# Reading the interface between a minibinder and a DUF427 protein

A tryptophan stands out on the surface of our target, a bacterial DUF427 domain-containing protein. It shares the site with several tyrosines, some charged residues and an exposed strand edge rich in threonine.

Here is the target: MSADTSQDRISLHPHTHRVRVWHGDTLLADSTRAVELREQGYPPRQYLPESDVQMAQLLRSTTVTHCPFKGDATYYRTDDHPDVAWQYAEPLADMAAIAGRLAFDDSVVTVQVDAG

And here is the starting minibinder: RRLADLGYVAYRLRDANGFENFGFILKEKERAKRAFLERVAPTVERLSDDEADRIYAERFAGR

A model of the two together, with the target as the first chain:
């Protein structure tokens, strides 16, 4: 029973558990409409709808990256931390569920996912 | 594996306030993407391959 070839490197899991994102005592996001992205070799990432994010607390960054599995990412910063959030506005077709959603760098912010 | 071998080029960008930003783009799209980066950032510096690998692994892998 060996099946290790074409395992999905990335899987997407919509859920309704509450996800809050804190920068210190400031609440940057509060959502019950997250998509959890699971990628081999990395912790899960919460992708939140833009409407659940306090976008006025974020500044557009000119940082851009490309992921061969997700597409082109654009970034946001705060006044004192570069590139703390990113967004795939037009991801590759397999990643359509995260289109336009924001994810956060959990080394800079606290991402709290309620267990339910 | 090295980003250059995977077809990437990398740039350091600095905005008018001196904030450091980066661009990691596919080499096949470099001309169009570089032109855009030069319009939005006062300085655009190509990173060496070693520096690109280090910065990507430290700050951008897994996103």
């Amino acid at each position: 029973m060996s099946a290790d070839t074409s395992q999905d490197r990335i899987s997407l899991h919509p859920h309704t558990h509450r996800v809050r994102v804190w920068h210190g005592d400031t609440l940057l996001a509060d959502s019950t409409r997250a998509v959890e992205l699971r990628e081999q070799g990395y912790p899960p990432r919460q992708y939140l709808p833009e409407s659940d994010v306090q976008m006025a607390q974020l500044l557009r960054s000119t940082t851009v990256t490309h992921c061969p599995f997700k597409g082109d990412a654009t970034y946001y910063r705060t006044d004192d931390h570069p590139d703390v959030a990113w967004q795939y506005a037009e991801p590759l077709a397999d990643m359509a569920a995260i289109a336009g959603r924001l994810a956060f760098d959990d080394s800079v912010v606290t991402v709290q996912v309620d267990a339910g | 594996r090295r980003l250059a071998d995977l077809g990437y080029v990398a740039y350091r960008l600095r905005d008018a306030n001196g904030f450091e930003n980066f661009g990691f783009i596919l080499k096949e799209k470099e001309r169009a993407k570089r032109a855009f980066l030069e319009r939005v950032a006062p300085t655009v510096e190509r990173l060496s391959d070693d520096e690109a690998d280090r910065i990507y692994a430290e700050r951008f892998a897994g996103r």

Every structure we look at, and every effect on binding we discuss, is computed rather than measured.

The binder's second strand pairs with the target's edge at Val64 and His66, while its terminal Arg63 rests against that tryptophan, the target's Trp86. Each trial edits the running best, which for now is the starting design.

## The tail and the paired strand

Trial 1 changes glycine 62 to alanine and is predicted to weaken binding greatly. Gly62, in the binder's tail, only grazes the target's Glu39, Tyr42 and Arg45, yet the variant has no reliable placement. Such light contacts explain little; perhaps the tail needs a backbone bend that glycine makes easily.

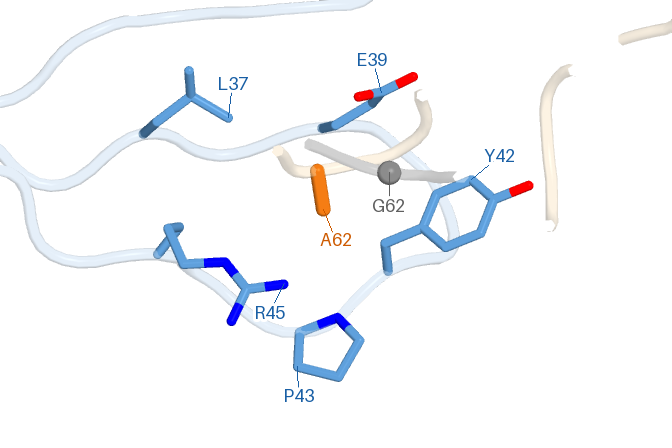
Glycine 62 to alanine, with the old residue gray, the new one orange, and target residues including Glu39, Tyr42 and Arg45 blue. Only one of the repeated predictions is pictured each time, with dashes for its possible hydrogen bonds; some don't hold up in repeat predictions, and the text doesn't count them.

Trial 2 combines phenylalanine 19 to arginine, phenylalanine 22 to valine and lysine 33 to glutamate. Predicted binding weakens, and the pose becomes uncertain. Originally, Phe19 leans on the target's Arg77, Phe22 pairs with its strand edge, and Lys33 forms a salt bridge to its Asp72. Both new charges could meet repulsion, though we cannot separate the edits.

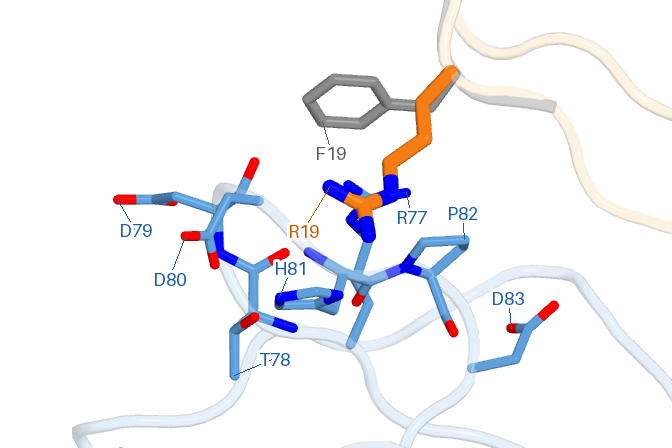
Phenylalanine 19 to arginine, overlaid on the earlier pose near target Arg77, Asp79 and Asp83.

In trial 3, phenylalanine 24 to tyrosine, leucine 37 to arginine and glycine 62 to asparagine are together predicted to weaken binding sharply. Phe24 normally covers the target's Thr65, while Leu37, in the first helix, skims its Thr62 and Val64. No dependable pose emerges, and losing the tail's glycine again is only one possible cause.

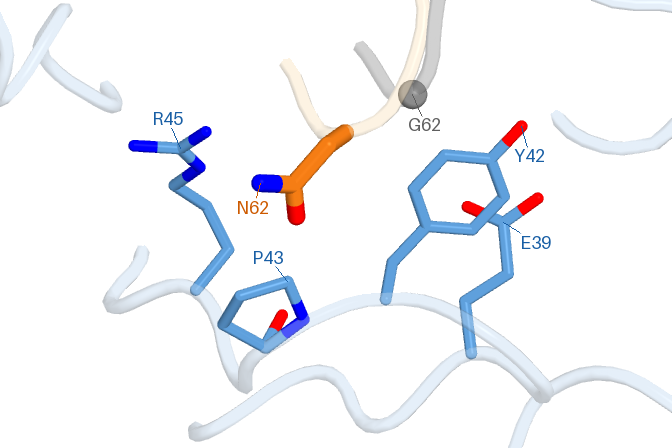
Glycine 62 to asparagine, beside target Glu39, Tyr42 and Arg45.

Trial 4, phenylalanine 60 to leucine, is predicted to weaken binding. From the second helix, Phe60 lies across the target's Thr63, Thr65 and Tyr75. Leucine is also hydrophobic, but leaves the binder's placement in doubt, suggesting that this patch prefers a broad, flat ring.

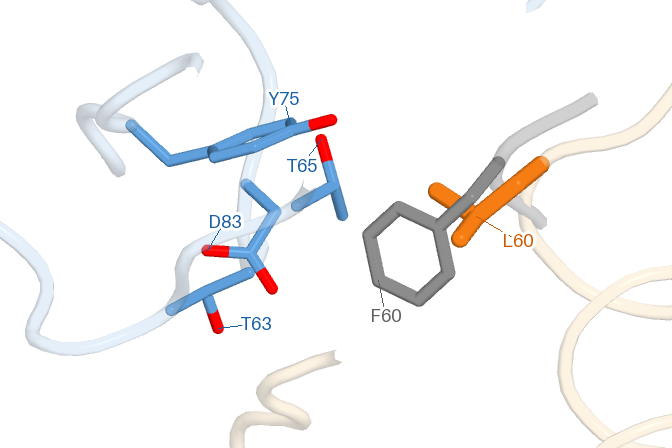
Phenylalanine 60 to leucine, overlaid on the earlier pose beside target Thr63, Thr65 and Tyr75.

## Along the threonine-rich edge

Trial 5 changes asparagine 21 to aspartate and is predicted to strengthen binding. On the second strand, Asn21 hydrogen-bonds to the target's Ser61, Thr62 and Thr63. Aspartate keeps the packing but trades the Thr63 bond for one to the backbone of Thr62. A carboxylate may accept these bonds well enough to offset the target's nearby, likewise negative Asp83. Asp21 joins the running best.

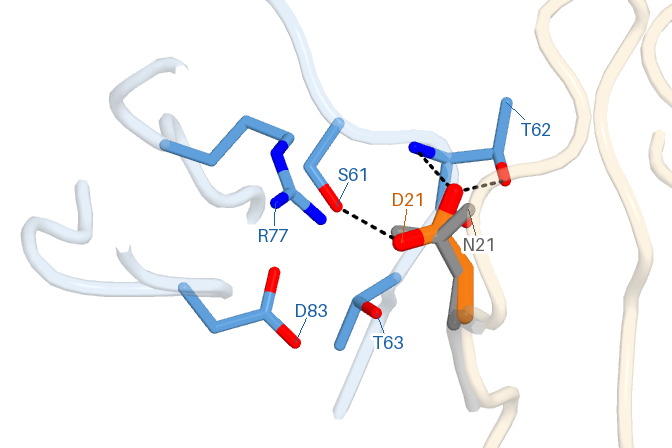
Asparagine 21 to aspartate, with target Ser61, Thr62, Thr63 and Asp83.

Trial 6 brings phenylalanine 24 to leucine, tyrosine 56 to arginine and alanine 61 to isoleucine, and computed binding is much weaker. Tyr56 and Ala61 only brush the target, so losing the ring over its Thr65 is a tempting explanation. Without a trustworthy pose, however, disturbed packing within the binder is also plausible.

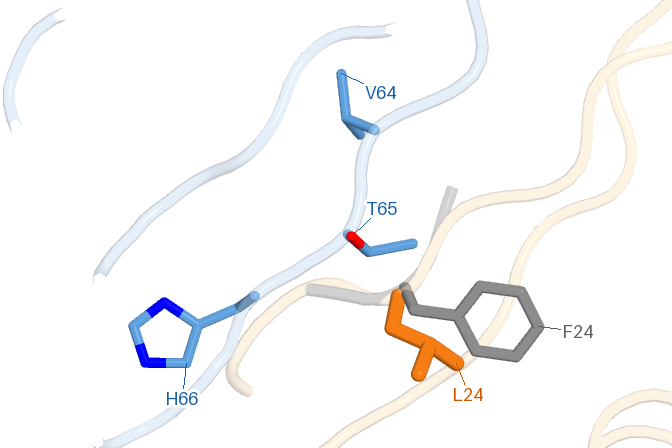
Phenylalanine 24 to leucine, overlaid on the earlier pose along target Val64, Thr65 and His66.

With trial 7, phenylalanine 22 to threonine, binding is predicted to weaken. Phe22 makes backbone hydrogen bonds to the target's Thr63 and Val64; threonine holds no lasting contact, and the binder sits differently. Threonine has the same backbone atoms, so the ring probably helps position the strand.

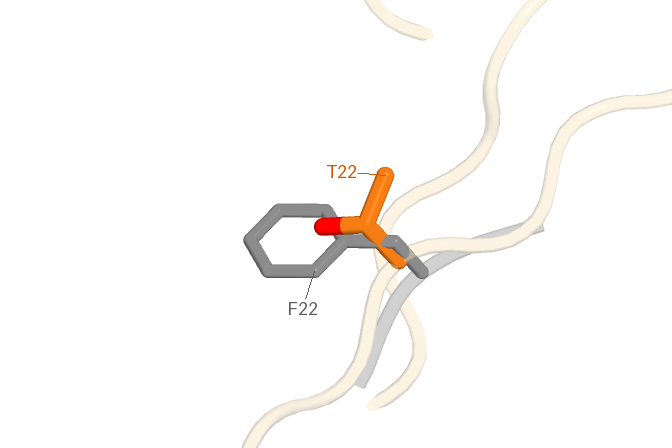
Phenylalanine 22 to threonine, with the old binder overlaid on the new pose and no target residue near enough to draw.

Trial 8 takes phenylalanine 19 to arginine alone, which is predicted to weaken binding. Arginine still lies against the target's Arg77, as the ring does, but now positive charge meets positive charge. Repulsion is the likely cost.

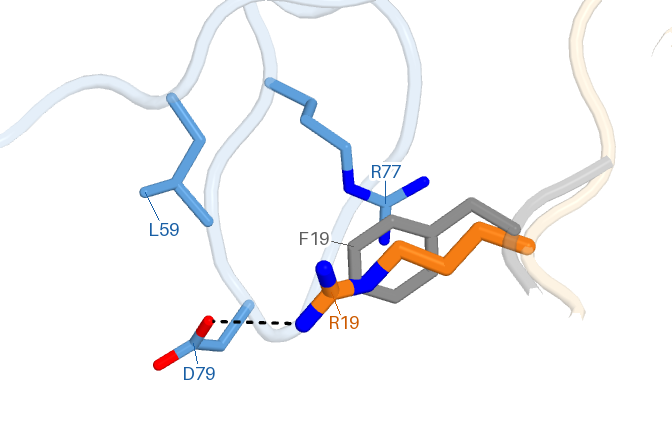
Phenylalanine 19 to arginine, with target Leu59, Arg77 and Asp79.

Trial 9 combines alanine 4 to lysine, tyrosine 8 to isoleucine and phenylalanine 22 to tyrosine, and is predicted to strengthen binding greatly. Position 4 still makes no steady contact, position 8 still rests on the target's His66, and Tyr22 preserves the backbone bonds. Elsewhere, the binder's Leu6 gains packing against the target's Pro68. That may help, but no single edit can take the credit. All three are carried forward.

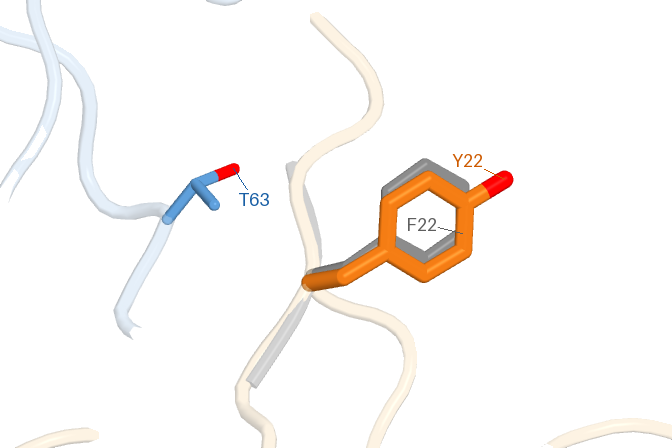
Phenylalanine 22 to tyrosine, beside target Thr63.

In trial 10 we have aspartate 21 to histidine, tyrosine 22 to phenylalanine and phenylalanine 60 to isoleucine. Predicted binding falls steeply, with no convincing pose. Phe22 supports pairing in earlier designs, so suspicion falls more on losing the carboxylate at the target's Ser61 and Thr62, or the ring against its Tyr75.

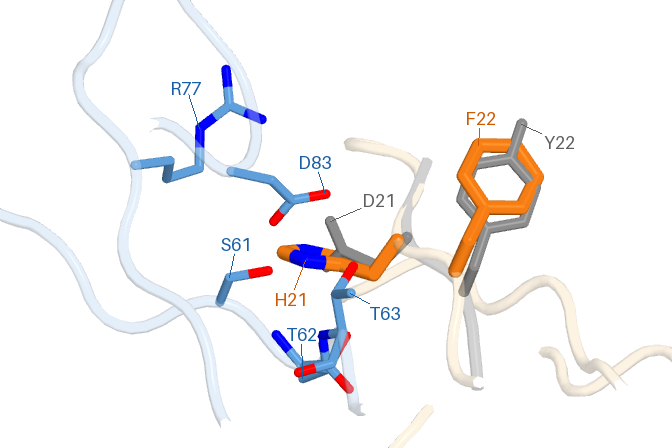
Aspartate 21 to histidine and tyrosine 22 to phenylalanine, overlaid on the earlier pose near target Ser61, Thr62 and Thr63.

Trial 11, isoleucine 25 to alanine, is predicted to weaken binding greatly. Ile25 hardly reaches the target's Val64, and alanine makes no steady contact. Yet the binder's Phe24 loses its backbone bond to the target's His66, and Phe60 loses contact with the target's Asp83. We can infer that isoleucine braces the structure presenting those residues.

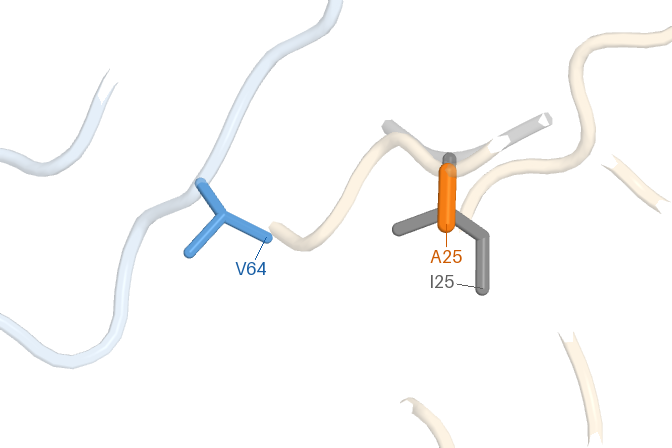
Isoleucine 25 to alanine, beside target Val64.

## Around the tryptophan

Trial 12 makes the edits isoleucine 8 to leucine, alanine 61 to leucine and arginine 63 to valine; binding is predicted to weaken. Both leucines retain their positions' contacts. Val63 still touches the target's Tyr75 and Trp86, but lacks arginine's salt bridge to Asp105 and hydrogen bond to the Asp83 backbone. Those losses plausibly matter, although the binder's Leu6 also leaves the target's Pro68.

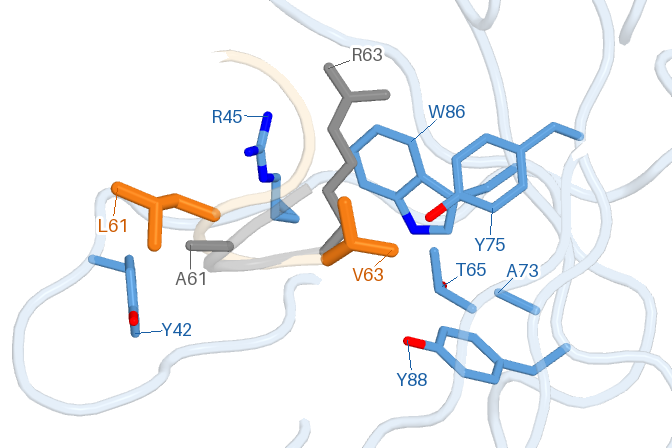
Arginine 63 to valine and alanine 61 to leucine, among target Tyr42, Tyr75, Trp86 and Tyr88.

For trial 13, aspartate 21 to tyrosine, glycine 23 to tryptophan and arginine 63 to tyrosine, the prediction is far weaker binding. Two charged hydrogen-bonding side chains disappear, and a bulky ring replaces a glycine lying near the target's Val64. Crowding could contribute, but there is no reliable pose to check.

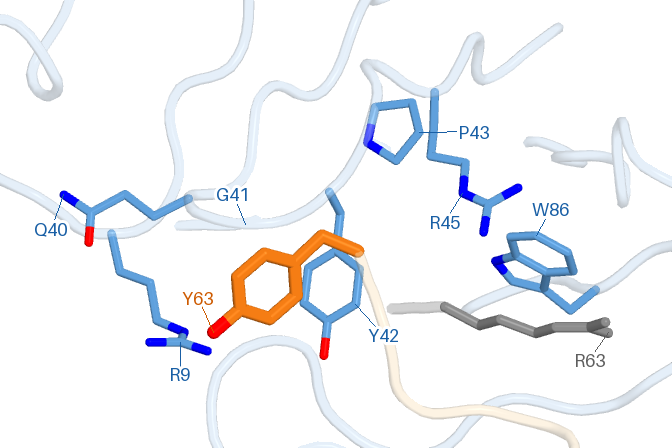
Arginine 63 to tyrosine, overlaid on the earlier pose near target Tyr42, Arg45 and Trp86.

Trial 14 changes leucine 13 to isoleucine, phenylalanine 24 to isoleucine and arginine 63 to methionine. It is predicted to weaken binding severely, and the placement is unresolved. Leu13 and Phe24 ordinarily cover the target's Thr62 and Thr65, respectively. Altered shapes there may fit poorly, and methionine has no charge to offer the target's Asp105.

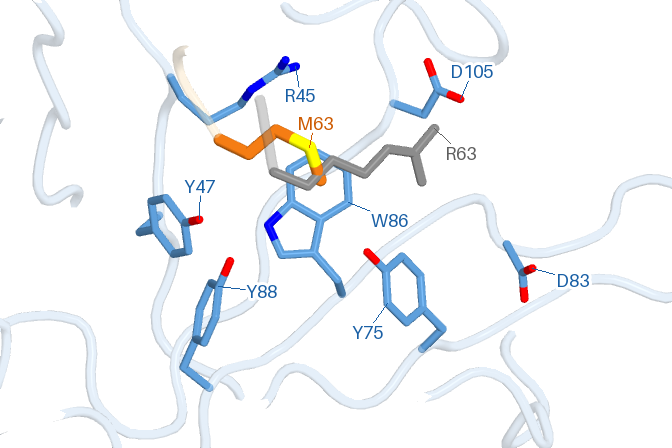
Arginine 63 to methionine, with target Tyr75, Trp86 and Asp105.

## The helices and the charged rim

Trial 15, phenylalanine 60 to arginine, is expected to weaken binding greatly. The ring spanning the target's Thr63, Thr65, Tyr75 and Asp83 is gone, and no credible pose remains. As with leucine, aromatic shape seems to be what is missing, and a charge opposite to Asp83 does not compensate.

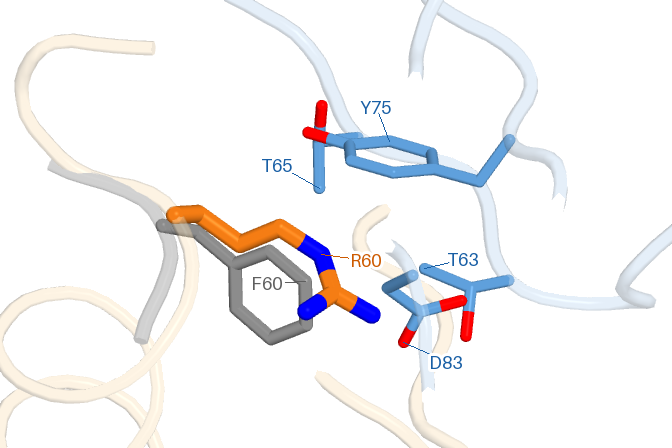
Phenylalanine 60 to arginine, overlaid on the earlier pose beside target Thr63, Thr65, Tyr75 and Asp83.

Trial 16 joins phenylalanine 19 to aspartate, leucine 26 to arginine and valine 40 to serine, and modelled binding drops sharply. The original side chains press against the target's Arg77, His66 and Thr62, respectively. The variant cannot be placed with confidence, perhaps because it loses more nonpolar packing than an aspartate near Arg77 could repay.

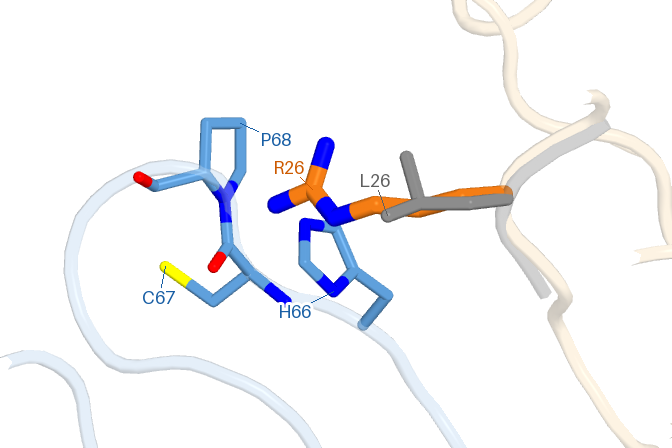
Leucine 26 to arginine, overlaid on the earlier pose near target His66, Cys67 and Pro68.

Trial 17, lysine 33 to alanine, leaves predicted binding essentially unchanged. The first helix loses this salt bridge to the target's Asp72, but the binder's Lys29 forms one instead, apparently compensating. The running best keeps Lys33.

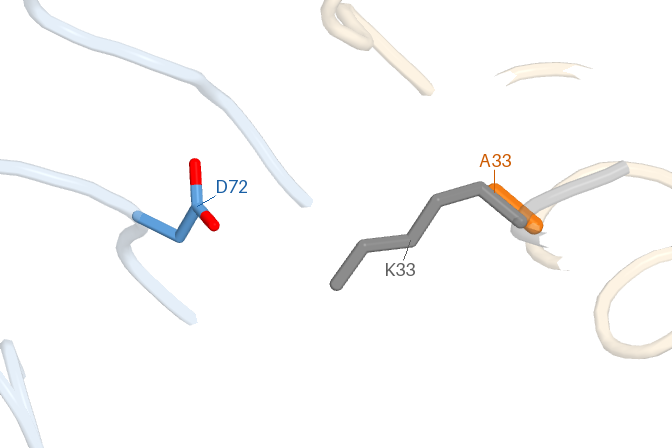
Lysine 33 to alanine, beside target Asp72.

Trial 18 combines phenylalanine 19 to aspartate, aspartate 21 to glutamine and arginine 59 to tyrosine, and is predicted to weaken binding greatly. The edits remove the ring against the target's Arg77, the carboxylate at its Ser61 and Thr62, and the salt bridge to its Asp83. With the pose uncertain, we cannot divide the cost.

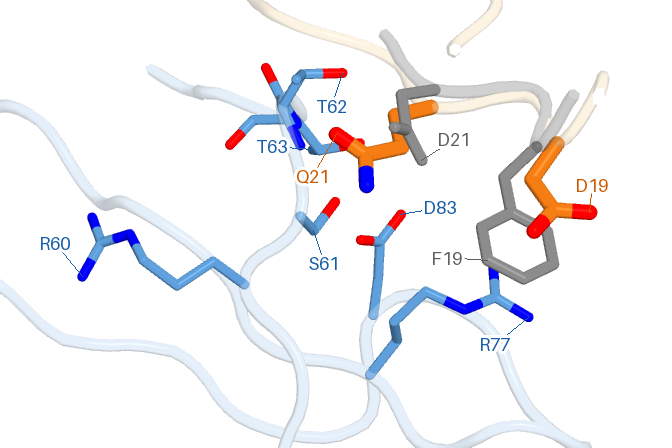
Aspartate 21 to glutamine and phenylalanine 19 to aspartate, overlaid on the earlier pose near target Ser61, Thr62 and Arg77.

## The whole interface

The overall best comes from trial 9 and carries Lys4, Ile8, Asp21 and Tyr22. Its interface is confidently modelled, and it is predicted to bind far more strongly than the start.

Here is its sequence: RRLKDLGIVAYRLRDANGFEDYGFILKEKERAKRAFLERVAPTVERLSDDEADRIYAERFAGR

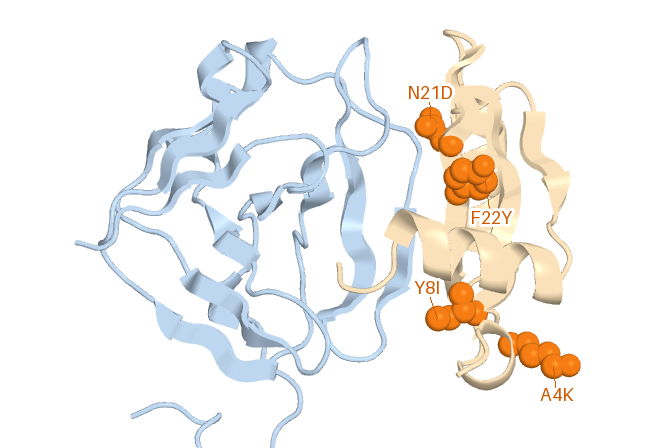
The final complex, with the target pale blue, the binder pale orange and side chains that differ from the start as orange spheres.

So what does this target want? The predictions favor a well-supported binder strand along its exposed edge: aspartate at 21 to accept hydrogen bonds, aromatic rings at 19 and 22, and isoleucine's bulk at 25. Phe24 and the Leu6 contact also look worth keeping, though that evidence comes from combined edits.

Toward the binder's tail, they favor phenylalanine at 60, glycine at 62 and probably arginine at 63, which both lies on the target's Trp86 and pairs with its Asp105. The binder's Lys33 appears replaceable when another lysine can step in. The predictions disfavor positive charge facing the target's Arg77, swapping these rings for nonaromatic side chains, and changing a residue merely because it makes little contact.